# Fitting a minibinder to a loop of a Sphingomonas GAF domain protein

A phenylalanine stood out in the N-terminal loop of the target, a GAF domain-containing protein from Sphingomonas. The starting design, a 69-residue minibinder with three helices, surrounded its ring and followed the loop to an arginine.

Target: MGPKLKPIFHALAPLLRGEKQRQAAVDKHRDAIGKRSPALQAIVDEVAALFGTVSGVVTLIDRQTQHILACHGPELTSGPRDISFCGHTIANPKDIMCVFDAANDPRFAGNPLVLGSPNIRFYVGMPMLSPEGEALGALCAIDSHPRMKLLPEQSKRLRELALQAAEILAIERRQD

Starting binder: MLEELFEEYFEEQKKVIKSGKEEDADEVNRSFGKKLYEPVEDDDEIDLYNELHKEVVKELNEIWIEKQQ

The two are predicted to dock like this:
Amino acid sequence: MGPKLKPIFHALAPLLRGEKQRQAAVDKHRDAIGKRSPALQAIVDEVAALFGTVSGVVTLIDRQTQHILACHGPELTSGPRDISFCGHTIANPKDIMCVFDAANDPRFAGNPLVLGSPNIRFYVGMPMLSPEGEALGALCAIDSHPRMKLLPEQSKRLRELALQAAEILAIERRQD
Amino acid sequence: MLEELFEEYFEEQKKVIKSGKEEDADEVNRSFGKKLYEPVEDDDEIDLYNELHKEVVKELNEIWIEKQQ
């Protein structure tokens, strides 16, 4: 039984101005992939609690791939940048992206992650910046149930946690 | 040039609409996506790419939904 009155096409994650410089910054953090940093795990645990979501996630957005650096909740694996929500988040590196109900957002309603498992409805994410100011990825909270509002204290804490996650990434890329 | 590439993309995705095989939409994205973004170099082309993609997706969804009614 196919979908009725539902979109099946979704917006691919946008291309970004300055992508070469951004990718160069991402490349300095590739060792974070697979590391299972306990410090990053603490961050994703807190962001999931902050929003009461099933998942909290730290991502690294490569040219073609979203890497999962830390995850609270169901285990997530790397996947295409093109279908990622964090790929959209990093397009505005100083701003929180909040999607209250992805099923009603023209960018995401036809997205495979919305139409199928994990059936994303709520997404809120804040970019993590390199010391040079490049967006590496995002700290986000994800749930299969929509939300109605974003509280100011939630926004403030998300920004603080994203700064902390960015600092952890910067510290952990150095071996000295 | 980008407009012509997005017209090709649009036509490929219309074949998905005609067939009704929803999963093929992502296959077209995987197979065609590099063709769309690879020639894009400067910021104006990036802006145009993002605008065209958004417009094409909106139009494709309108066509799909109308067909289902």

All structures and effects here were computed, not measured, with each outcome resting on a prediction model's rating of the interface. Each variant was compared with the parent sequence, the best design up to that point. Residues belong to the binder unless marked as the target's.

## 1. Positions 22 and 43

The first variant swapped glutamate 22 to glutamine and aspartate 43 to asparagine. Glu22 had touched target Ile8, and Asp43 had formed a salt bridge with target Arg17.

The pair came out ahead in the prediction and became the parent sequence. Gln22 also reached target Pro112 and Leu115, nonpolar neighbors that may prefer a neutral amide, while Asn43 stayed against the arginine without the bridge. Neither swap could be credited alone.

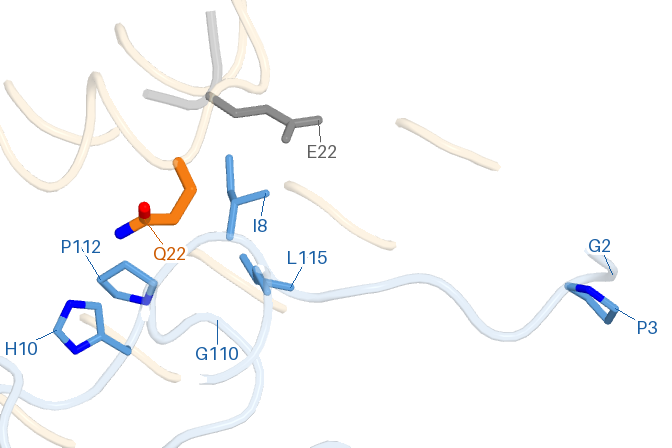
Glutamate 22 to glutamine, old side chain gray and new orange, with target Ile8, Pro112 and Leu115 among the blue residues. These views use one predicted model apiece and draw its polar contacts as dashes; the text goes by what most predictions agree on, which may be fewer bonds.

## 2. Position 61

Next came asparagine 61 to serine. Asn61 had hydrogen-bonded to the backbone of target Ile8 and Phe9.

The model judged this variant less likely to bind and could not place it reliably. Serine was perhaps too short to replace the amide's bonds.

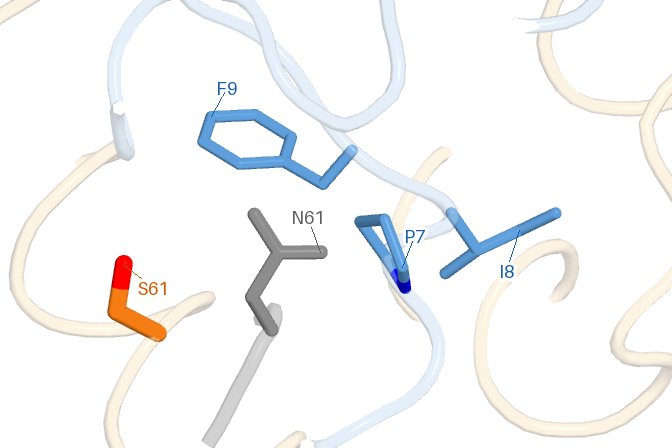
Asparagine 61 to serine, with target Pro7, Ile8 and Phe9.

## 3. Position 29

Swapping asparagine 29 to lysine altered a contact with target Leu12.

The result was inferior by the score. Lys29 reached target Phe9 and the Ile8 backbone, but Gln22 lost target Pro112 and Leu115, possibly the costlier change.

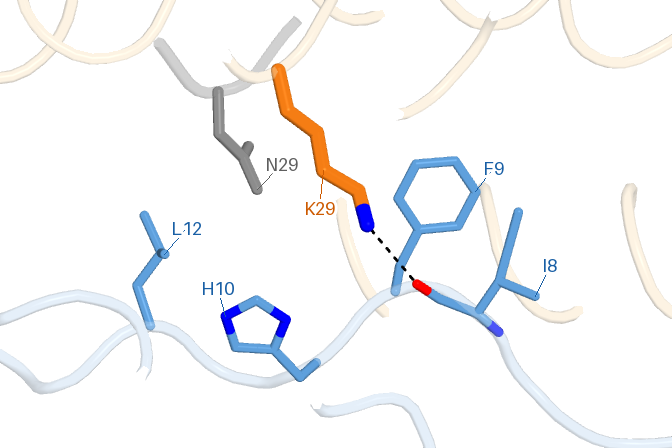
Asparagine 29 to lysine, with target Ile8, Phe9 and Leu12.

## 4. Positions 22, 29 and 65

This variant combined glutamine 22 to arginine, asparagine 29 to lysine and isoleucine 65 to tryptophan. The old residues had met target Ile8, Pro112 and Leu115; Leu12; and Leu5, respectively.

It fell far behind in the prediction, with no dependable pose to explain why. Only the lysine had been tested alone.

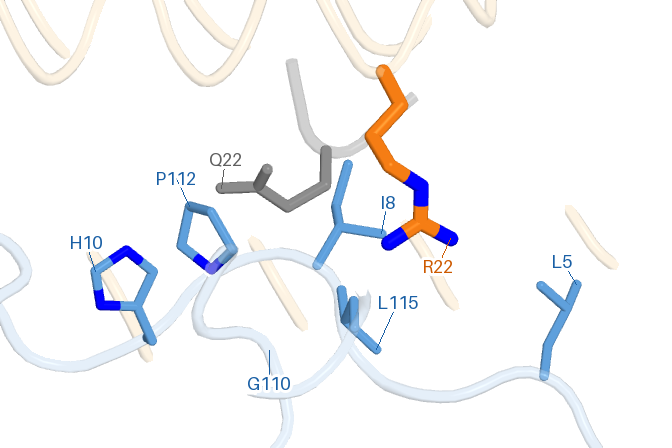
Glutamine 22 to arginine, with target Ile8, Pro112 and Leu115.

## 5. Position 33

The swap of glycine 33 to valine added a side chain where there had been no steady contact.

Predicted to be advantageous, it was carried forward. Val33 lay against target Asp82, and neighboring Phe32 met target Leu12. Valine probably filled a gap and may have steadied the second helix.

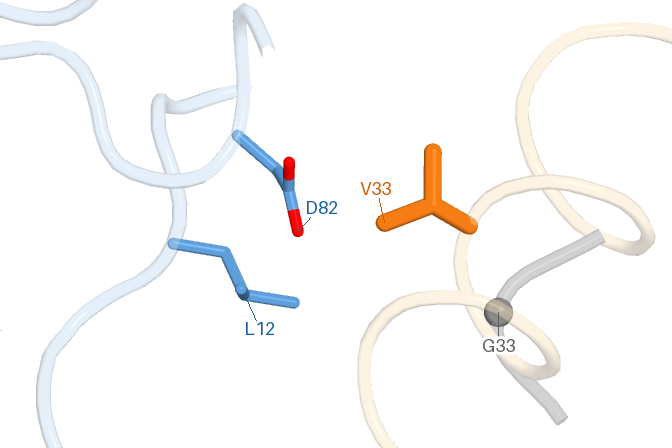
Glycine 33 to valine, with target Leu12 and Asp82.

## 6. Position 65

Here the swap was isoleucine 65 to phenylalanine, beside target Leu5.

The prediction was essentially unchanged, so the parent sequence stayed. The ring also covered target Lys6 and Pro7, with no evident benefit.

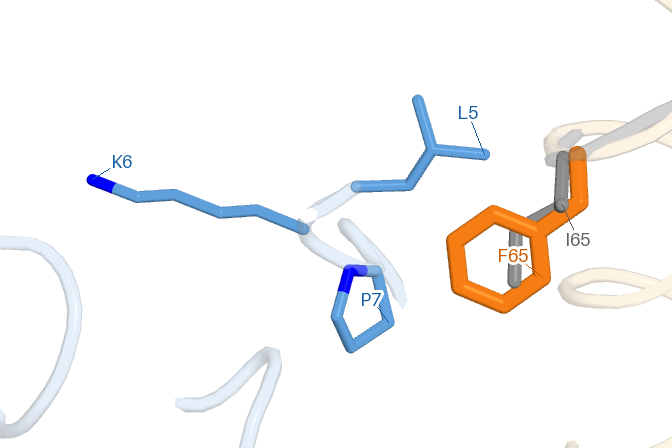
Isoleucine 65 to phenylalanine, with target Leu5, Lys6 and Pro7.

## 7. Position 60

Changing leucine 60 to valine shortened a side chain resting on target Phe9.

By the model, binding became less likely. Val60 still touched the ring, but Val16, Ile17 and Ala25 no longer did, suggesting that leucine held it in its nonpolar pocket.

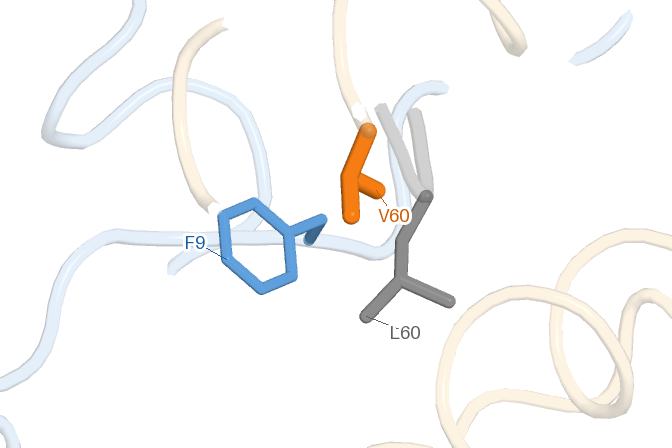
Leucine 60 to valine, with target Phe9.

## 8. Positions 13, 19 and 64

The swaps were glutamine 13 to leucine, serine 19 to glutamate and tryptophan 64 to tyrosine. Gln13 had touched target Phe9, and Ser19 had no steady partner. Trp64 had covered target Pro7 and Ile8 and hydrogen-bonded to the Lys6 backbone.

Together they were predicted to be damaging. Leu13 kept its contact and Glu19 made none. Tyr64 lacked the backbone bond, one possible cause.

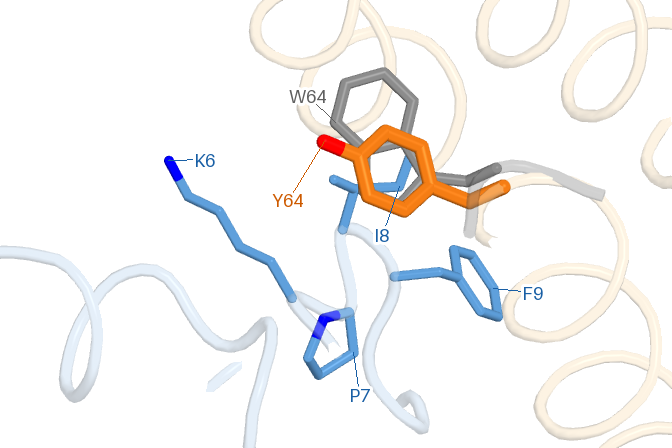
Tryptophan 64 to tyrosine, with target Lys6, Pro7, Ile8 and Phe9.

## 9. Position 64

A lone swap, tryptophan 64 to leucine, replaced the same indole along target Lys6 to Ile8.

This variant trailed the parent sequence in the prediction. Leu64 only grazed target Pro7 and Ile8, and several contacts with target Phe9 disappeared. Both the indole's breadth and its hydrogen-bond donor likely mattered.

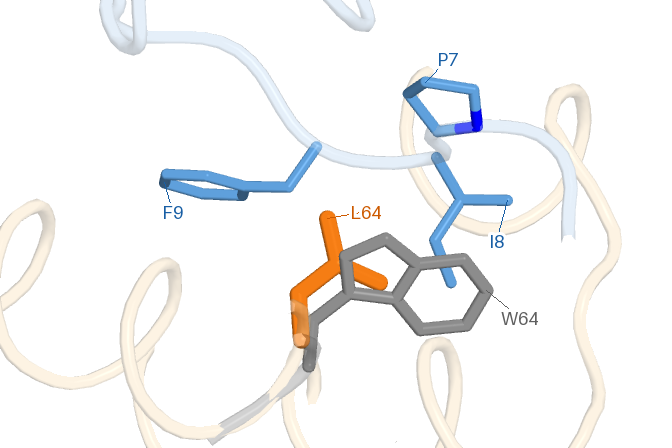
Tryptophan 64 to leucine, the old binder overlaid on the new pose, with target Pro7, Ile8 and Phe9.

## 10. Position 13

With glutamine 13 to serine, another neighbor of target Phe9 became smaller.

The score rated it inferior. Ser13 still touched the ring, so the contacts offered no clear explanation.

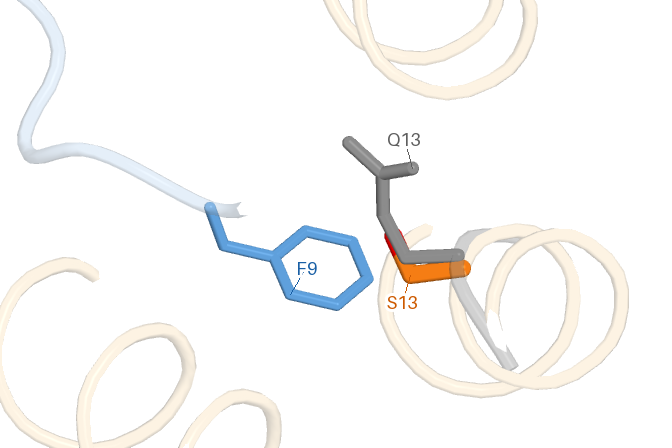
Glutamine 13 to serine, with target Phe9.

## 11. Positions 47 and 64

This variant paired aspartate 47 to glutamate with tryptophan 64 to valine. Asp47 had formed a salt bridge with target Arg17, and Trp64 had bonded to the target's Lys6 backbone.

The model found it far less likely to bind. Glu47 preserved the bridge, whereas Val64 made no hydrogen bond and Asn61 lost its bond to target Ile8. Suspicion fell on the valine, though it was not isolated.

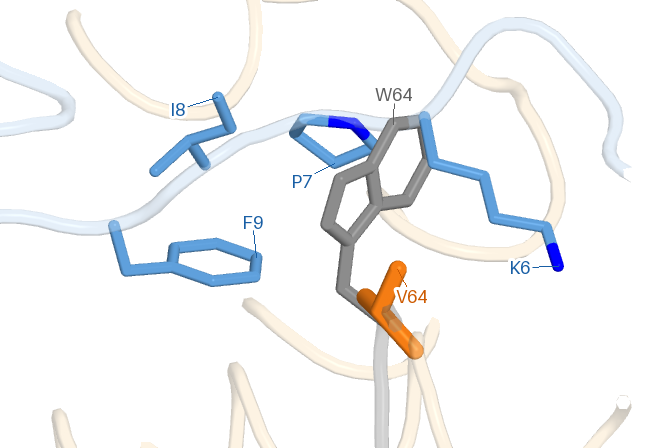
Tryptophan 64 to valine, with target Lys6, Pro7, Ile8 and Phe9.

## 12. Position 53

The next swap was histidine 53 to serine. His53 had lain against target Ala11 and Leu12, hydrogen-bonding to the latter's backbone.

The variant came out far ahead in the prediction and became the parent sequence. Ser53 merely brushed target Leu12, but Val33 now met that leucine, Arg30 reached target Pro80, and the Tyr37 backbone bonded to target Arg63. A smaller side chain may have let the second helix settle against the target.

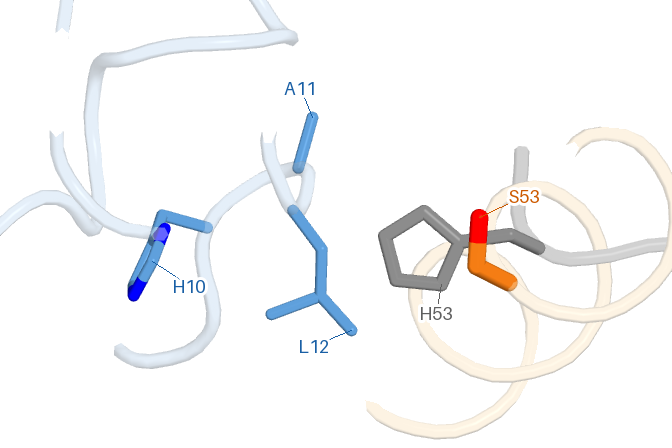
Histidine 53 to serine, with target His10, Ala11 and Leu12.

## 13. Positions 32, 57 and 65

Three swaps came together: phenylalanine 32 to tyrosine, valine 57 to isoleucine and isoleucine 65 to phenylalanine. Phe32 by now had no steady contact, Val57 touched target Phe9 and His10, and Ile65 skimmed target Leu5.

The combination was superior by the score and was kept. Phe65 covered target Leu5 to Pro7, Ile57 made only light contact, and Tyr32 made no steady one. Phe65 alone had been neutral earlier, so the source of the gain remained unclear.

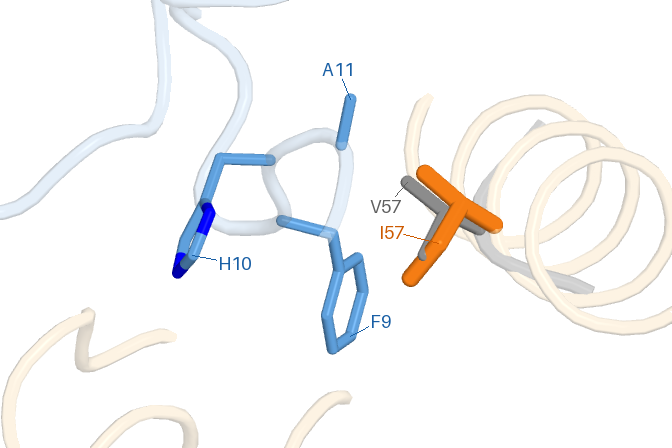
Valine 57 to isoleucine, with target Phe9, His10 and Ala11.

## 14. Positions 50 and 57

Here asparagine 50 to glycine accompanied isoleucine 57 to methionine. Asn50 had touched target Pro14 and hydrogen-bonded to the Leu15 backbone; Ile57 had grazed target Phe9 to Ala11.

The pair was predicted to be severely damaging. The pose shifted, with Met57 pressing on those residues and Gly50 away from the loop. The lost bond, glycine's flexibility or methionine's length could each have contributed.

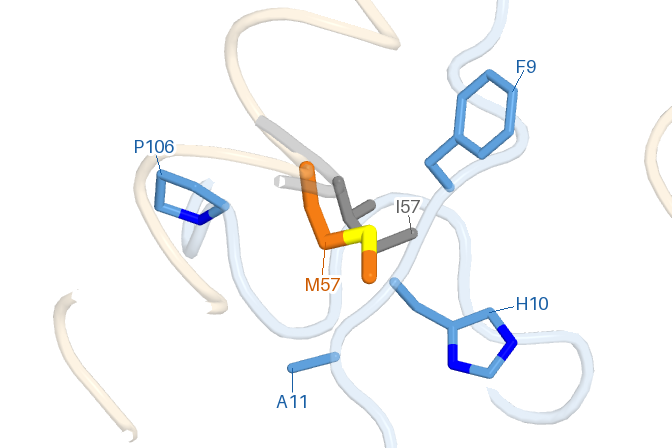
Isoleucine 57 to methionine, the old binder overlaid on the new pose, with target Phe9, His10 and Ala11.

## 15. Position 53

Swapping serine 53 to aspartate introduced a charge at the light contact with target Leu12.

Binding became much less likely, by the model. Like histidine, Asp53 bonded to that leucine's backbone, while Val33 lost the leucine and Tyr37 lost target Arg63. The position seemed to suit a small, uncharged residue.

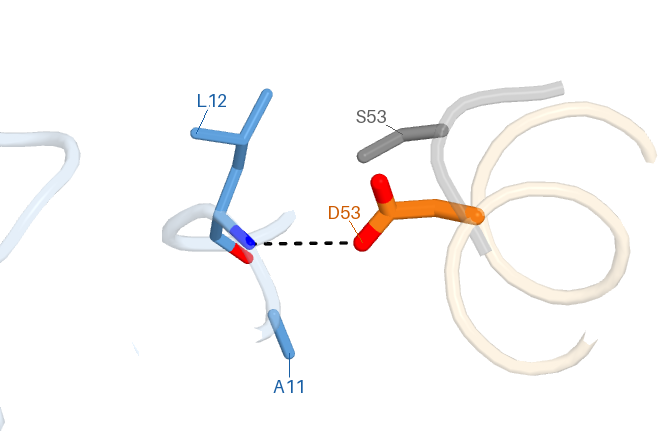
Serine 53 to aspartate, with target Ala11 and Leu12.

## 16. Position 40

The swap of valine 40 to alanine trimmed a loop residue that touched target Leu15 and bonded through its backbone to target Arg63.

It was predicted to be tolerated, without gain, and was not kept. Ala40 lost both contacts, but new ones between Tyr37 and target Ala13 may have compensated.

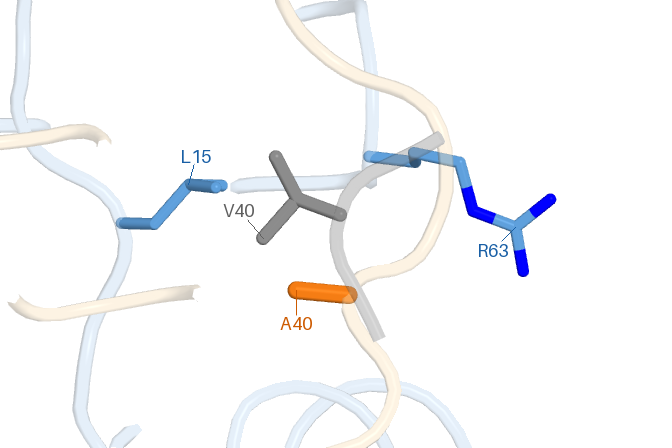
Valine 40 to alanine, with target Leu15 and Arg63.

## 17. Positions 22, 43 and 53

This variant restored starting residues: glutamine 22 to glutamate, asparagine 43 to aspartate and serine 53 to histidine. The outgoing residues had touched target Ile8, Pro112 and Leu115; Arg17 and Gly18; and Leu12, respectively.

It landed far behind in the prediction. The Asp43 salt bridge and His53 backbone bond returned, but contacts with target Pro112, Leu115 and Pro80 vanished, consistent with variants 1 and 12.

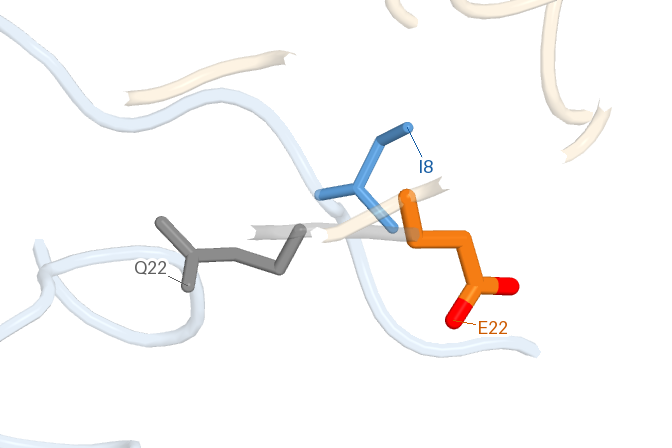
Glutamine 22 to glutamate, the old binder overlaid on the new pose, with target Ile8.

## 18. Position 43

Changing asparagine 43 to tryptophan enlarged a residue that lay against target Arg17 and hydrogen-bonded to the Gly18 backbone.

By the score, this was far inferior. Trp43 kept the arginine but lost the bond, and Arg30 lost target Pro80 and its salt bridge to target Asp82. The indole was probably too bulky here.

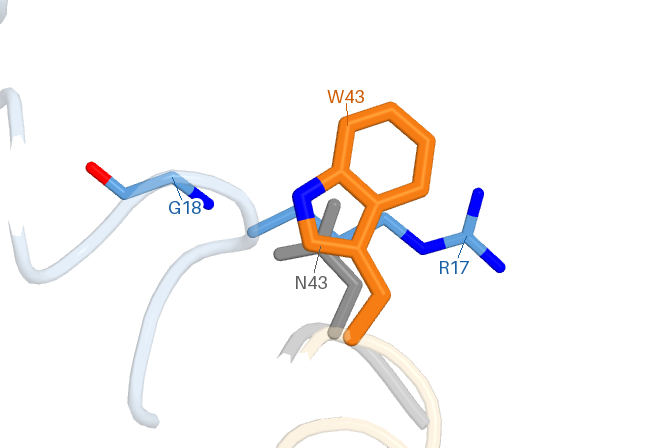
Asparagine 43 to tryptophan, with target Arg17 and Gly18.

## What the predictions favored

Variant 13 was the best overall, far ahead of the start and with a confidently predicted interface. It carried Gln22, Tyr32, Val33, Asn43, Ser53, Ile57 and Phe65.

Final binder: MLEELFEEYFEEQKKVIKSGKQEDADEVNRSYVKKLYEPVEDNDEIDLYNELSKEVIKELNEIWFEKQQ

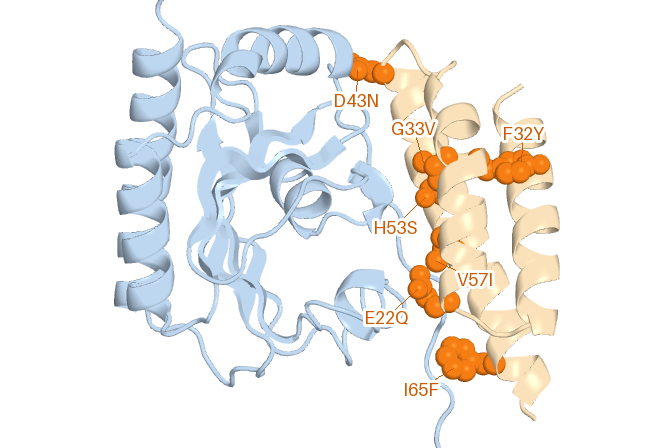
The final complex, target pale blue and binder pale orange, with side chains changed from the start as orange spheres.

The predictions favored enclosing target Phe9 with Gln13, Ile17, Ala25 and Leu60, and meeting the loop's backbone with hydrogen-bonding side chains: Trp64 at target Lys6, Asn50 at Leu15 and Asn43 at Gly18. Asp47 supplied a negative charge for target Arg17. They also favored a small, neutral residue at 53, valine at 33 and, within a paired swap, neutral amides at 22 and 43. Positions 40 and 65 had some latitude.

The changes to avoid, by the model, were shrinking positions 13, 60, 61 or 64, and placing lysine at 29, tryptophan at 43, or histidine or aspartate at 53.